# Refining a minibinder against a Bacillaceae helix-turn-helix protein

The binder covers a largely hydrophobic surface on a helix-turn-helix domain-containing protein from Bacillaceae. This surface comprises the target's N-terminal loop, the following helix and nearby strands, with charged residues around the rim. All structures and binding changes here are a computational model's predictions, not experimental observations.

Target: MTKFVFANVDELREFMDKEVITTSEAIEIIGCSRQNLKQLVDHKTLNPIKSTNRDRLFLRKDIEGYKKKR

Starting binder: SSLMDAVFDELRKAKTVEEAHEAQKRILEKVGSKLTPRQQALVAVYAVYLMAKIAGEDIDEEIDILIYIMAADNPGEFTAEELKSDLEELKAQ

Here is the predicted structure of the unmutated complex.
């Protein structure tokens, strides 16, 4: 469980910047259309961690894990 | 449990961000193998909470996301809701 040892708040924020990605980043990683990603979310194949007024947020590991499986 | 009480008391003694970081590392070295995944996650998120408190930083949203990430990394061991409840209980002490 050493993955979750942070020296300070800045290190935590850097970790979050790497691990939490936007829809635009997700489609670039997968290599799919925005419409295709929406279908994956609607069908619960991918689950966003949070939705804002302007976007959805995803875990990088979920996006990369999906890419590896397809 | 008395082990977890001692662990959290050790963390609470930290007066600086560096002391909280070192306390977490000592805890993991000395007793980490005796902690469940849920207990290890709680130690980690409580350490970050204490660091933020010491630094005067508001990281409530980051803590919520961290809890989600920890639960996702430990499927079947605990849920985000359980860990959040554990953290809120510690904060009330």
């Amino acid at each position: 469980m050493t993955k979750f040892v942070f020296a300070n708040v800045d290190e935590l924020r850097e970790f979050m910047d790497k691990e939490v990605i936007t829809t635009s980043e997700a489609i670039e990683i997968i290599g799919c259309s925005r419409q295709n990603l929406k279908q994956l979310v609607d069908h619960k194949t991918l689950n966003p961690i949070k939705s804002t007024n302007r976007d959805r947020l995803f875990l990088r590991k979920d996006i990369e894990g999906y890419k590896k499986k397809r | 449990s008395s082990l977890m009480d001692a662990v959290f008391d050790e963390l609470r003694k930290a007066k600086t961000v560096e002391e909280a970081h070192e306390a977490q590392k000592r805890i993991l070295e000395k007793v980490g193998s005796k902690l469940t995944p849920r207990q290890q996650a709680l130690v980690a998120v409580y350490a970050v909470y204490l660091m933020a408190k010491i630094a005067g930083e508001d990281i409530d949203e980051e803590i919520d996301i961290l809890i989600y990430i920890m639960a996702a990394d430990n499927p079947g061991e605990f849920t985000a809701e359980e860990l959040k409840s554990d953290l809120e209980e510690l904060k009330a002490q």

Binder helices 2 and 3 meet the N-terminal loop, while helix 4 runs across the target's helix and strands. Each mutant is made from, and compared with, the baseline: the best design so far.

## 1. p.Glu62Leu + p.Tyr68His

Both replacements lie in binder helix 4, where Glu62 forms a salt bridge with target Arg13 and Tyr68 rests on target Ile49 and Leu59. Predicted affinity increases, and this mutant becomes the baseline.

Leu62 meets target Leu12 and Arg13, His68 lies against Ile49 and Lys50, and neighboring binder residues gain hydrophobic contacts. Burying more nonpolar surface may outweigh the lost salt bridge, though neither replacement can be credited alone.

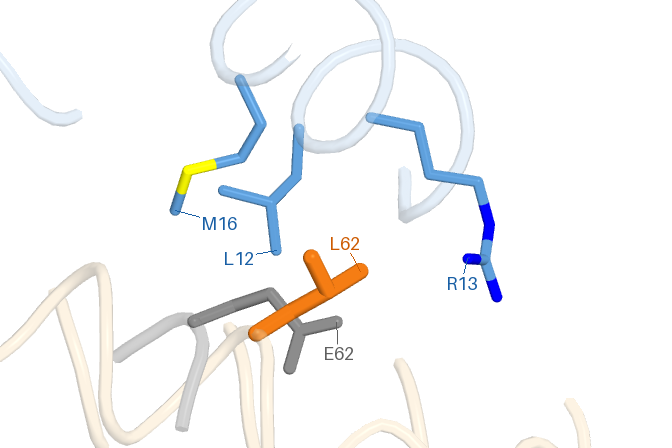
p.Glu62Leu beside target Leu12, Arg13 and Met16, with the old side chain gray, the new one orange and target residues blue. Here and below, any dashes link polar atoms that lie close in one sampled model; the text follows the consensus of the predictions, so the two can differ.

## 2. p.Gln24His

Gln24, in binder helix 2, hydrogen-bonds to the backbone of target Phe4 and touches Val5. With histidine, predicted affinity is about the same, so the baseline stands. His24 keeps only the Val5 contact, suggesting that the hydrogen bond adds little over one to water.

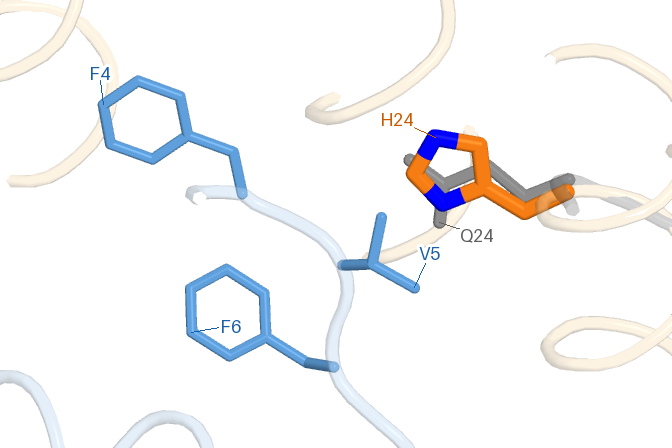
p.Gln24His with target Phe4, Val5 and Phe6.

## 3. p.Glu57Asp

The binder's loop residue Glu57 touches target Val9 and pairs with Arg13. The mutant performs like the baseline in silico and is set aside. The shorter aspartate loses Val9 but retains the salt bridge, so either acid seems adequate here.

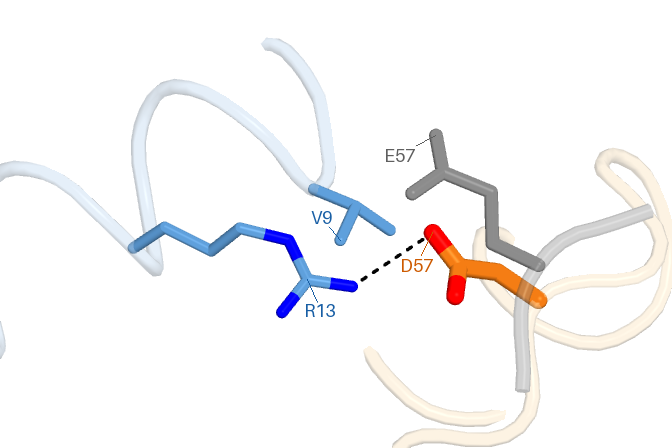
p.Glu57Asp with target Val9 and Arg13.

## 4. p.Val48Gln + p.Met70Tyr

Val48 in binder helix 3 contacts target Phe6, and Met70 in helix 4 contacts Phe4. Predicted binding hardly moves, and neither replacement is kept.

Each new side chain still touches its phenylalanine and adds a hydrogen bond to that residue's backbone. However, binder Gln24 loses its hydrogen bond, and His21 and Ala44 lose contacts with the same loop, so gains and losses may cancel.

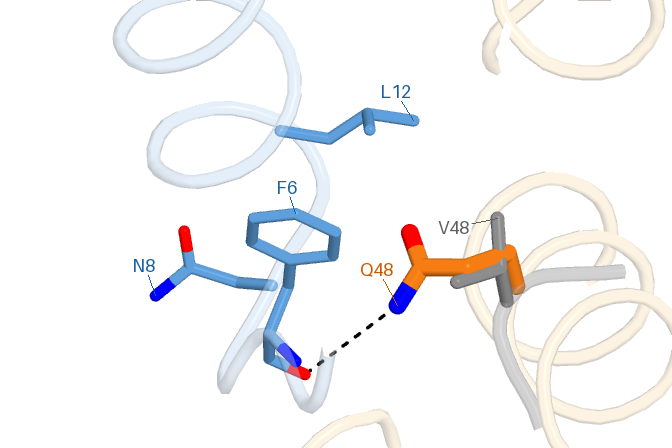
p.Val48Gln with target Phe6, Asn8 and Leu12.

## 5. p.Leu62Gly

Binder Leu62 sits against Leu12 and Arg13 on the target's helix. The mutant is predicted to bind more weakly and is dropped. Glycine only grazes target Met16. The likely costs are an uncovered hydrophobic patch and a less stable helix 4, since glycine favors flexibility.

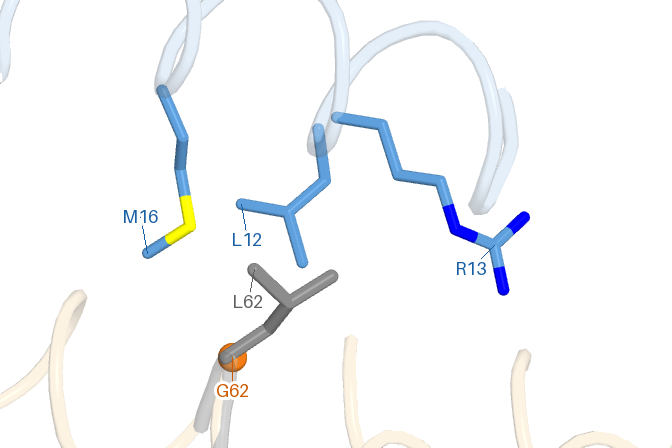
p.Leu62Gly with target Leu12, Arg13 and Met16.

## 6. p.Gln40Tyr + p.Ile65Leu

Gln40, in binder helix 3, has no lasting target contact in this baseline, while Ile65 in helix 4 touches target Met16 and Leu57. Predicted affinity is essentially unchanged, as is the baseline.

Tyr40 reaches target Met1 and Lys3, hydrogen-bonding to the latter's backbone, and Leu65 trades Leu57 for Val20. Other contacts fall away, and a possibly mobile chain terminus may offer little in return.

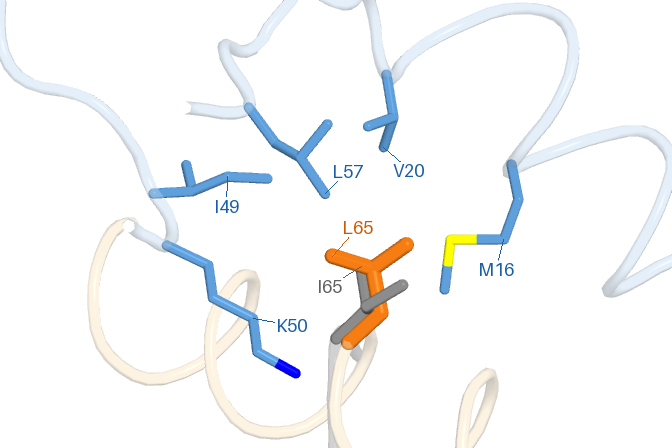
p.Ile65Leu with target Met16, Val20, Ile49, Lys50 and Leu57.

## 7. p.Met70Leu + p.Asp73Ile

Met70 and Asp73, late in binder helix 4, both touch target Phe4, and Asp73 also forms salt bridges with Lys3 and Lys61. This mutant outperforms the baseline in silico and takes its place.

Leu70 and Ile73 both contact Phe4, and the salt bridges disappear. The aromatic ring plausibly prefers aliphatic neighbors, while exposed ion pairs are often worth little. The two contributions cannot be separated.

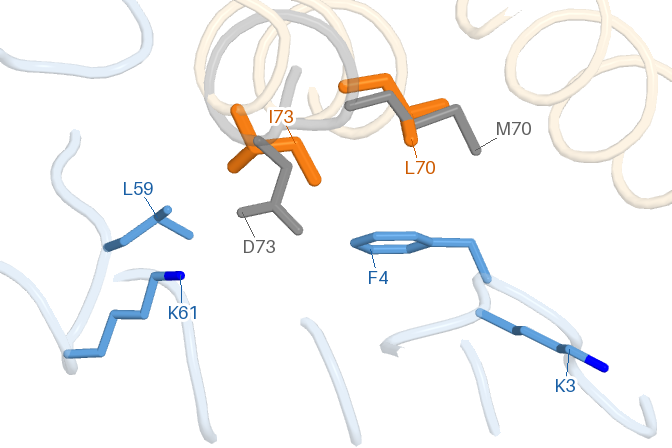
p.Met70Leu + p.Asp73Ile with target Lys3, Phe4, Leu59 and Lys61.

## 8. p.Leu66Ile

From the middle of binder helix 4, Leu66 touches target Phe4 and Phe6. Predicted affinity decreases, so leucine stays.

Ile66 keeps Phe4 but exchanges Phe6 for Leu12 and Met16. Binder Met51 and Ile59 also lose target Asn8 and Val9, respectively. Branching close to the backbone may disturb the fit enough to loosen neighboring contacts.

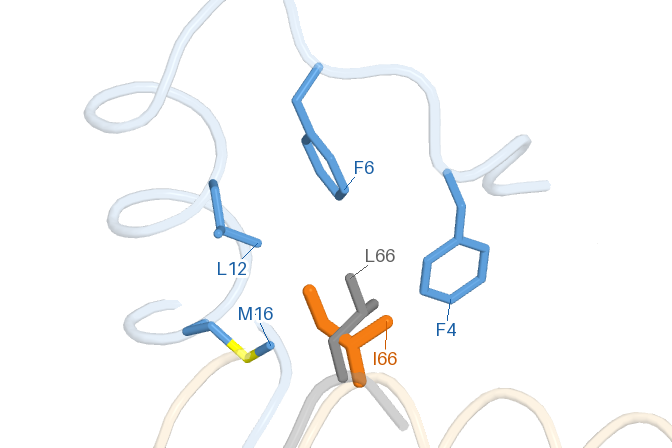
p.Leu66Ile with target Phe4, Phe6, Leu12 and Met16.

## 9. p.Met51Gln

Met51, in binder helix 3, lies along target Phe6, Ala7 and Asn8. The mutant is predicted to bind about as tightly as the baseline and is not retained. Gln51 swaps those contacts for a hydrogen bond to the Phe6 backbone, apparently an even trade.

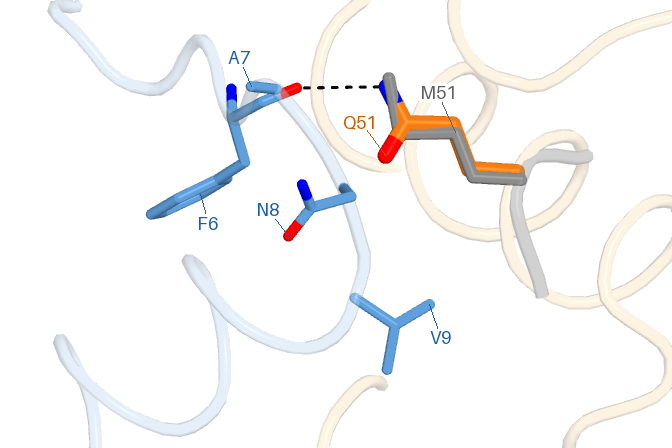
p.Met51Gln with target Phe6, Ala7, Asn8 and Val9.

## 10. p.Leu66Ile + p.Ala72Pro

In binder helix 4, Leu66 contacts target Phe4 and Phe6, and Ala72 contacts Ile49. The pair underperforms in silico and is discarded.

Ile66 shifts as in mutant 8, and Pro72 has no persistent partner on the target. Proline may distort the helix, but the isoleucine is unfavorable alone, so any extra cost is uncertain.

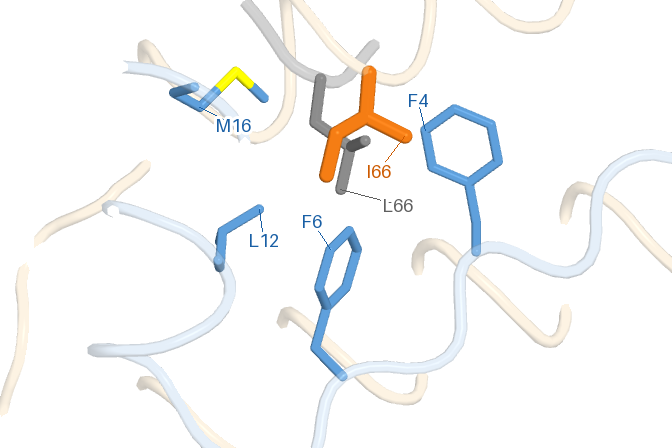
p.Leu66Ile with target Phe4, Phe6, Leu12 and Met16.

## 11. p.Gln24His

This replacement recurs on the current baseline, where binder Gln24 still touches target Val5 and hydrogen-bonds to the Phe4 backbone. Predicted affinity holds steady, and glutamine remains. Histidine again keeps Val5 without the hydrogen bond, reinforcing the impression that the bond is dispensable.

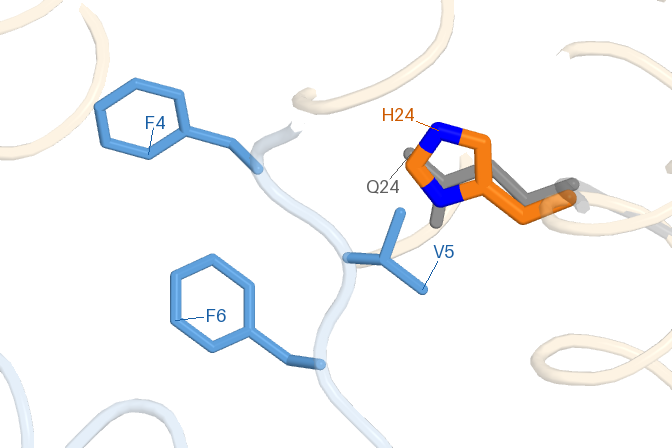
p.Gln24His with target Phe4, Val5 and Phe6.

## 12. p.Gln24Glu + p.Ile65Val

Binder Gln24 engages target Phe4 and Val5, while Ile65 meets Met16 and Leu57. In silico the mutant is level with the baseline, which stays.

Glu24 retains only Val5, though binder His21 gains a hydrogen bond to the target's Phe6 backbone. Val65 touches Met16 and Val20, as leucine did, suggesting room for several aliphatic shapes.

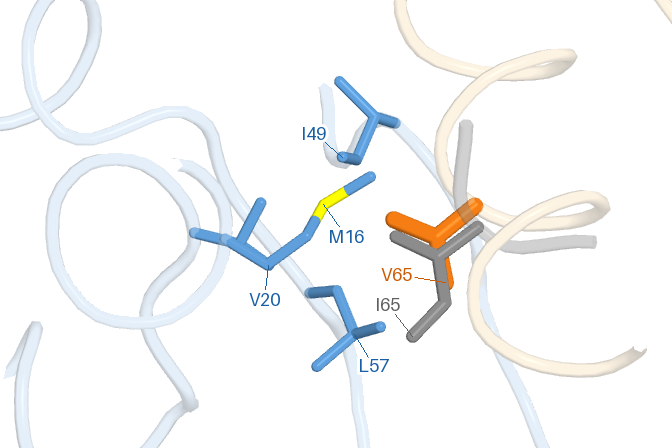
p.Ile65Val with target Met16, Val20, Ile49 and Leu57.

## 13. p.Ala72Tyr

Ala72, toward the end of binder helix 4, touches only target Ile49. The mutant is predicted to bind more tightly and is the new baseline.

Tyr72 lies against target Asn47, Ile49 and Leu59, and hydrogen-bonds to the Asn47 backbone and to Asp62. Tyrosine probably suits this site because its ring covers hydrophobic surface beyond alanine's reach while its hydroxyl finds polar partners at the edge.

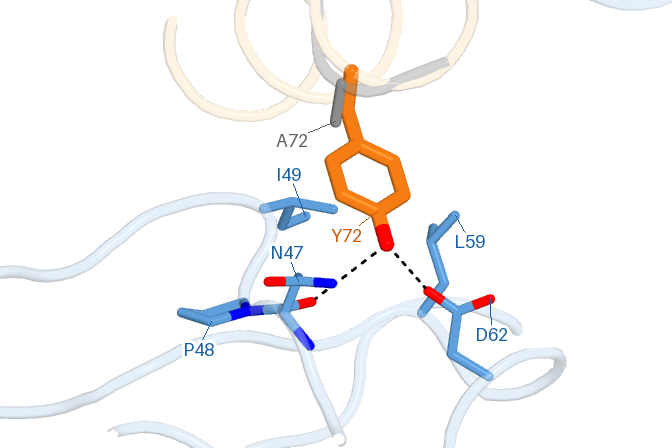
p.Ala72Tyr with target Asn47, Pro48, Ile49, Leu59 and Asp62.

## 14. p.Gln24Met + p.Leu28Ser

In binder helix 2, Gln24 contacts target Phe4 and Val5, and Leu28 just brushes Met1 and Val5. Predicted affinity shows no clear change, and neither replacement goes forward. Met24 keeps Val5 without the hydrogen bond, and Ser28 touches Met1. This edge of the interface seems undemanding.

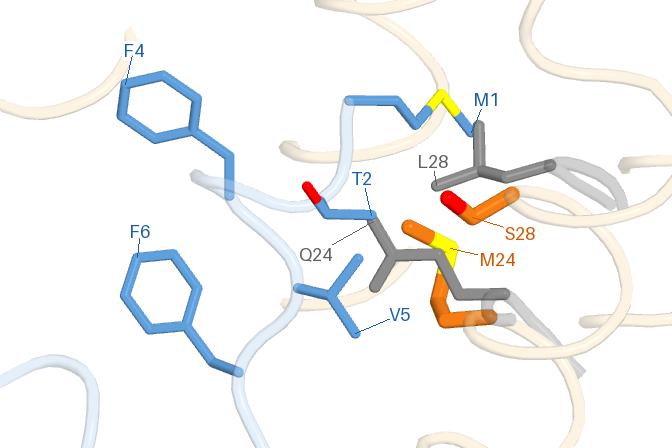
p.Gln24Met + p.Leu28Ser with target Met1, Thr2, Phe4, Val5 and Phe6.

## 15. p.Ile69Trp + p.Leu70Val

Binder Ile69 sits centrally, among target Phe4, Phe15, Met16, Ile49 and Leu59, and Leu70 also touches Phe4. Predicted affinity decreases, leaving the baseline in place.

Trp69 loses Ile49 and Leu59, Val70 has no consistent contact, and binder His21 and Val48 release target Phe6. Tryptophan may be too bulky, valine too short, or both.

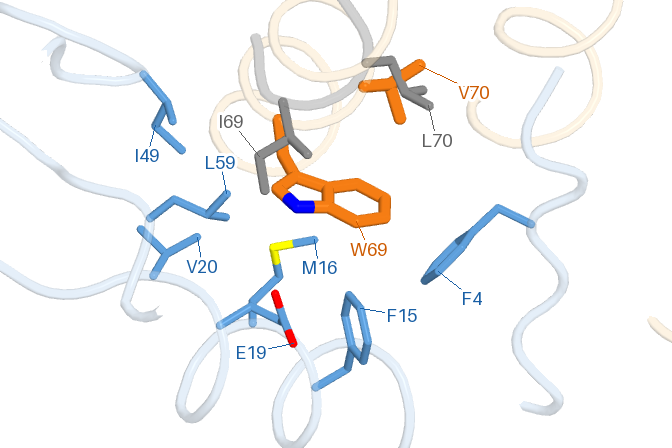
p.Ile69Trp + p.Leu70Val with target Phe4, Phe15, Met16, Glu19, Val20, Ile49 and Leu59.

## 16. p.Leu70Lys + p.Tyr72Gly

Binder Leu70 touches target Phe4, while Tyr72 engages Asn47, Ile49, Leu59 and Asp62. This mutant underperforms the baseline in silico and is not kept.

Lys70 still reaches Phe4, but Gly72 preserves none of tyrosine's interactions. Given mutant 13, that loss is the likelier cause, although a charge beside Phe4 could contribute.

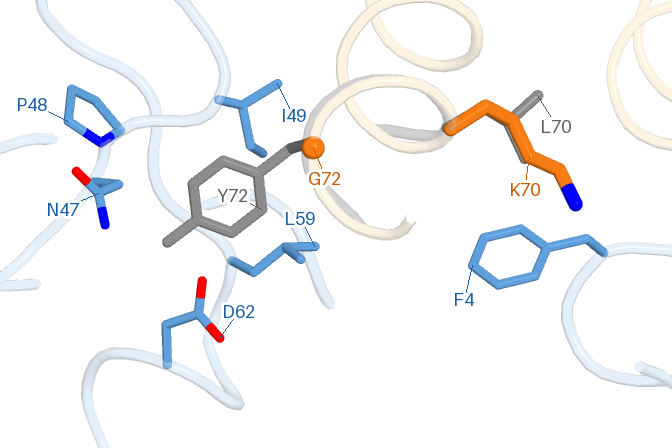
p.Leu70Lys + p.Tyr72Gly with target Phe4, Asn47, Pro48, Ile49, Leu59 and Asp62.

## 17. p.Gln24Tyr

Binder Gln24 hydrogen-bonds to the target's Phe4 backbone and touches Val5. Tyrosine leaves predicted affinity much as it was and is not adopted. It preserves both interactions, but results at this position are similar with or without the hydrogen bond, pointing to a tolerant site.

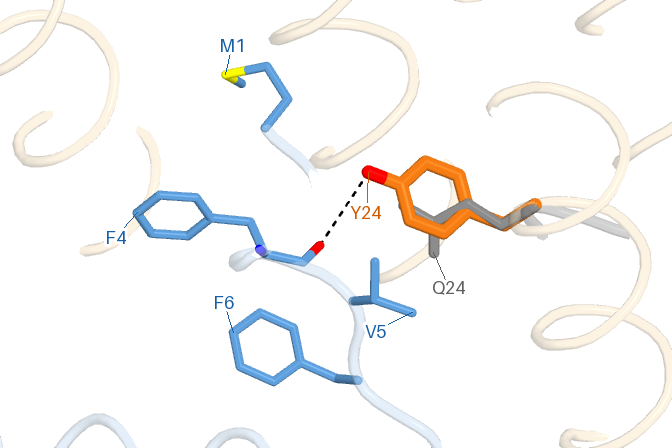
p.Gln24Tyr with target Met1, Phe4, Val5 and Phe6.

## The final design

The best design is mutant 13, carrying p.Glu62Leu + p.Tyr68His + p.Met70Leu + p.Ala72Tyr + p.Asp73Ile, all in helix 4. It far outperforms the starting binder in silico, and its interface is predicted with confidence.

Final binder: SSLMDAVFDELRKAKTVEEAHEAQKRILEKVGSKLTPRQQALVAVYAVYLMAKIAGEDIDELIDILIHILAYINPGEFTAEELKSDLEELKAQ

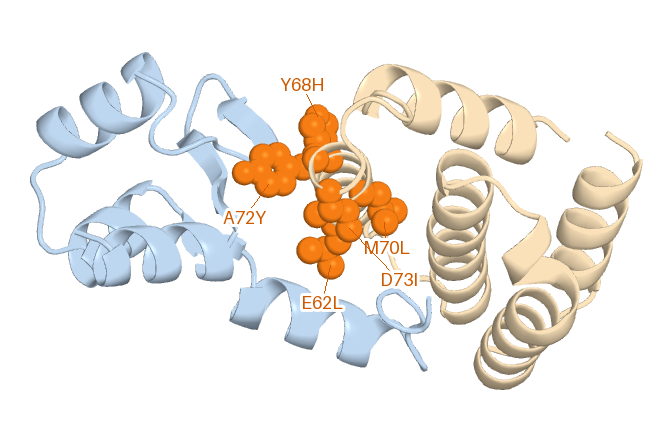
The final complex, with the target pale blue, the binder pale orange and side chains that differ from the start as orange spheres.

## What this target wants

The predictions favor a well-fitted hydrophobic face on binder helix 4. Leu62 covers target Leu12, Arg13 and Met16, Leu66 meets Phe4 and Phe6, and Ile69 fills the center. Leu70 and Ile73, favored as a pair, flank Phe4. Position 72 does best with tyrosine, which combines hydrophobic cover with hydrogen bonds to target Asn47 and Asp62. His68, beside target Lys50, is supported only together with Leu62.

Elsewhere the predictions allow more freedom. Binder position 65 appears to accept isoleucine, leucine or valine, position 57 either acid, and position 24 a wide range of side chains. New hydrogen bonds to the target's N-terminal loop bring no net predicted gain, and some rim salt bridges appear expendable.

The predictions disfavor glycine at binder position 62 and isoleucine at 66. They also argue against tryptophan at 69 with valine at 70, and lysine at 70 with glycine at 72. Overall, they favor side chains shaped to the hydrophobic patch, with polar groups at its edge.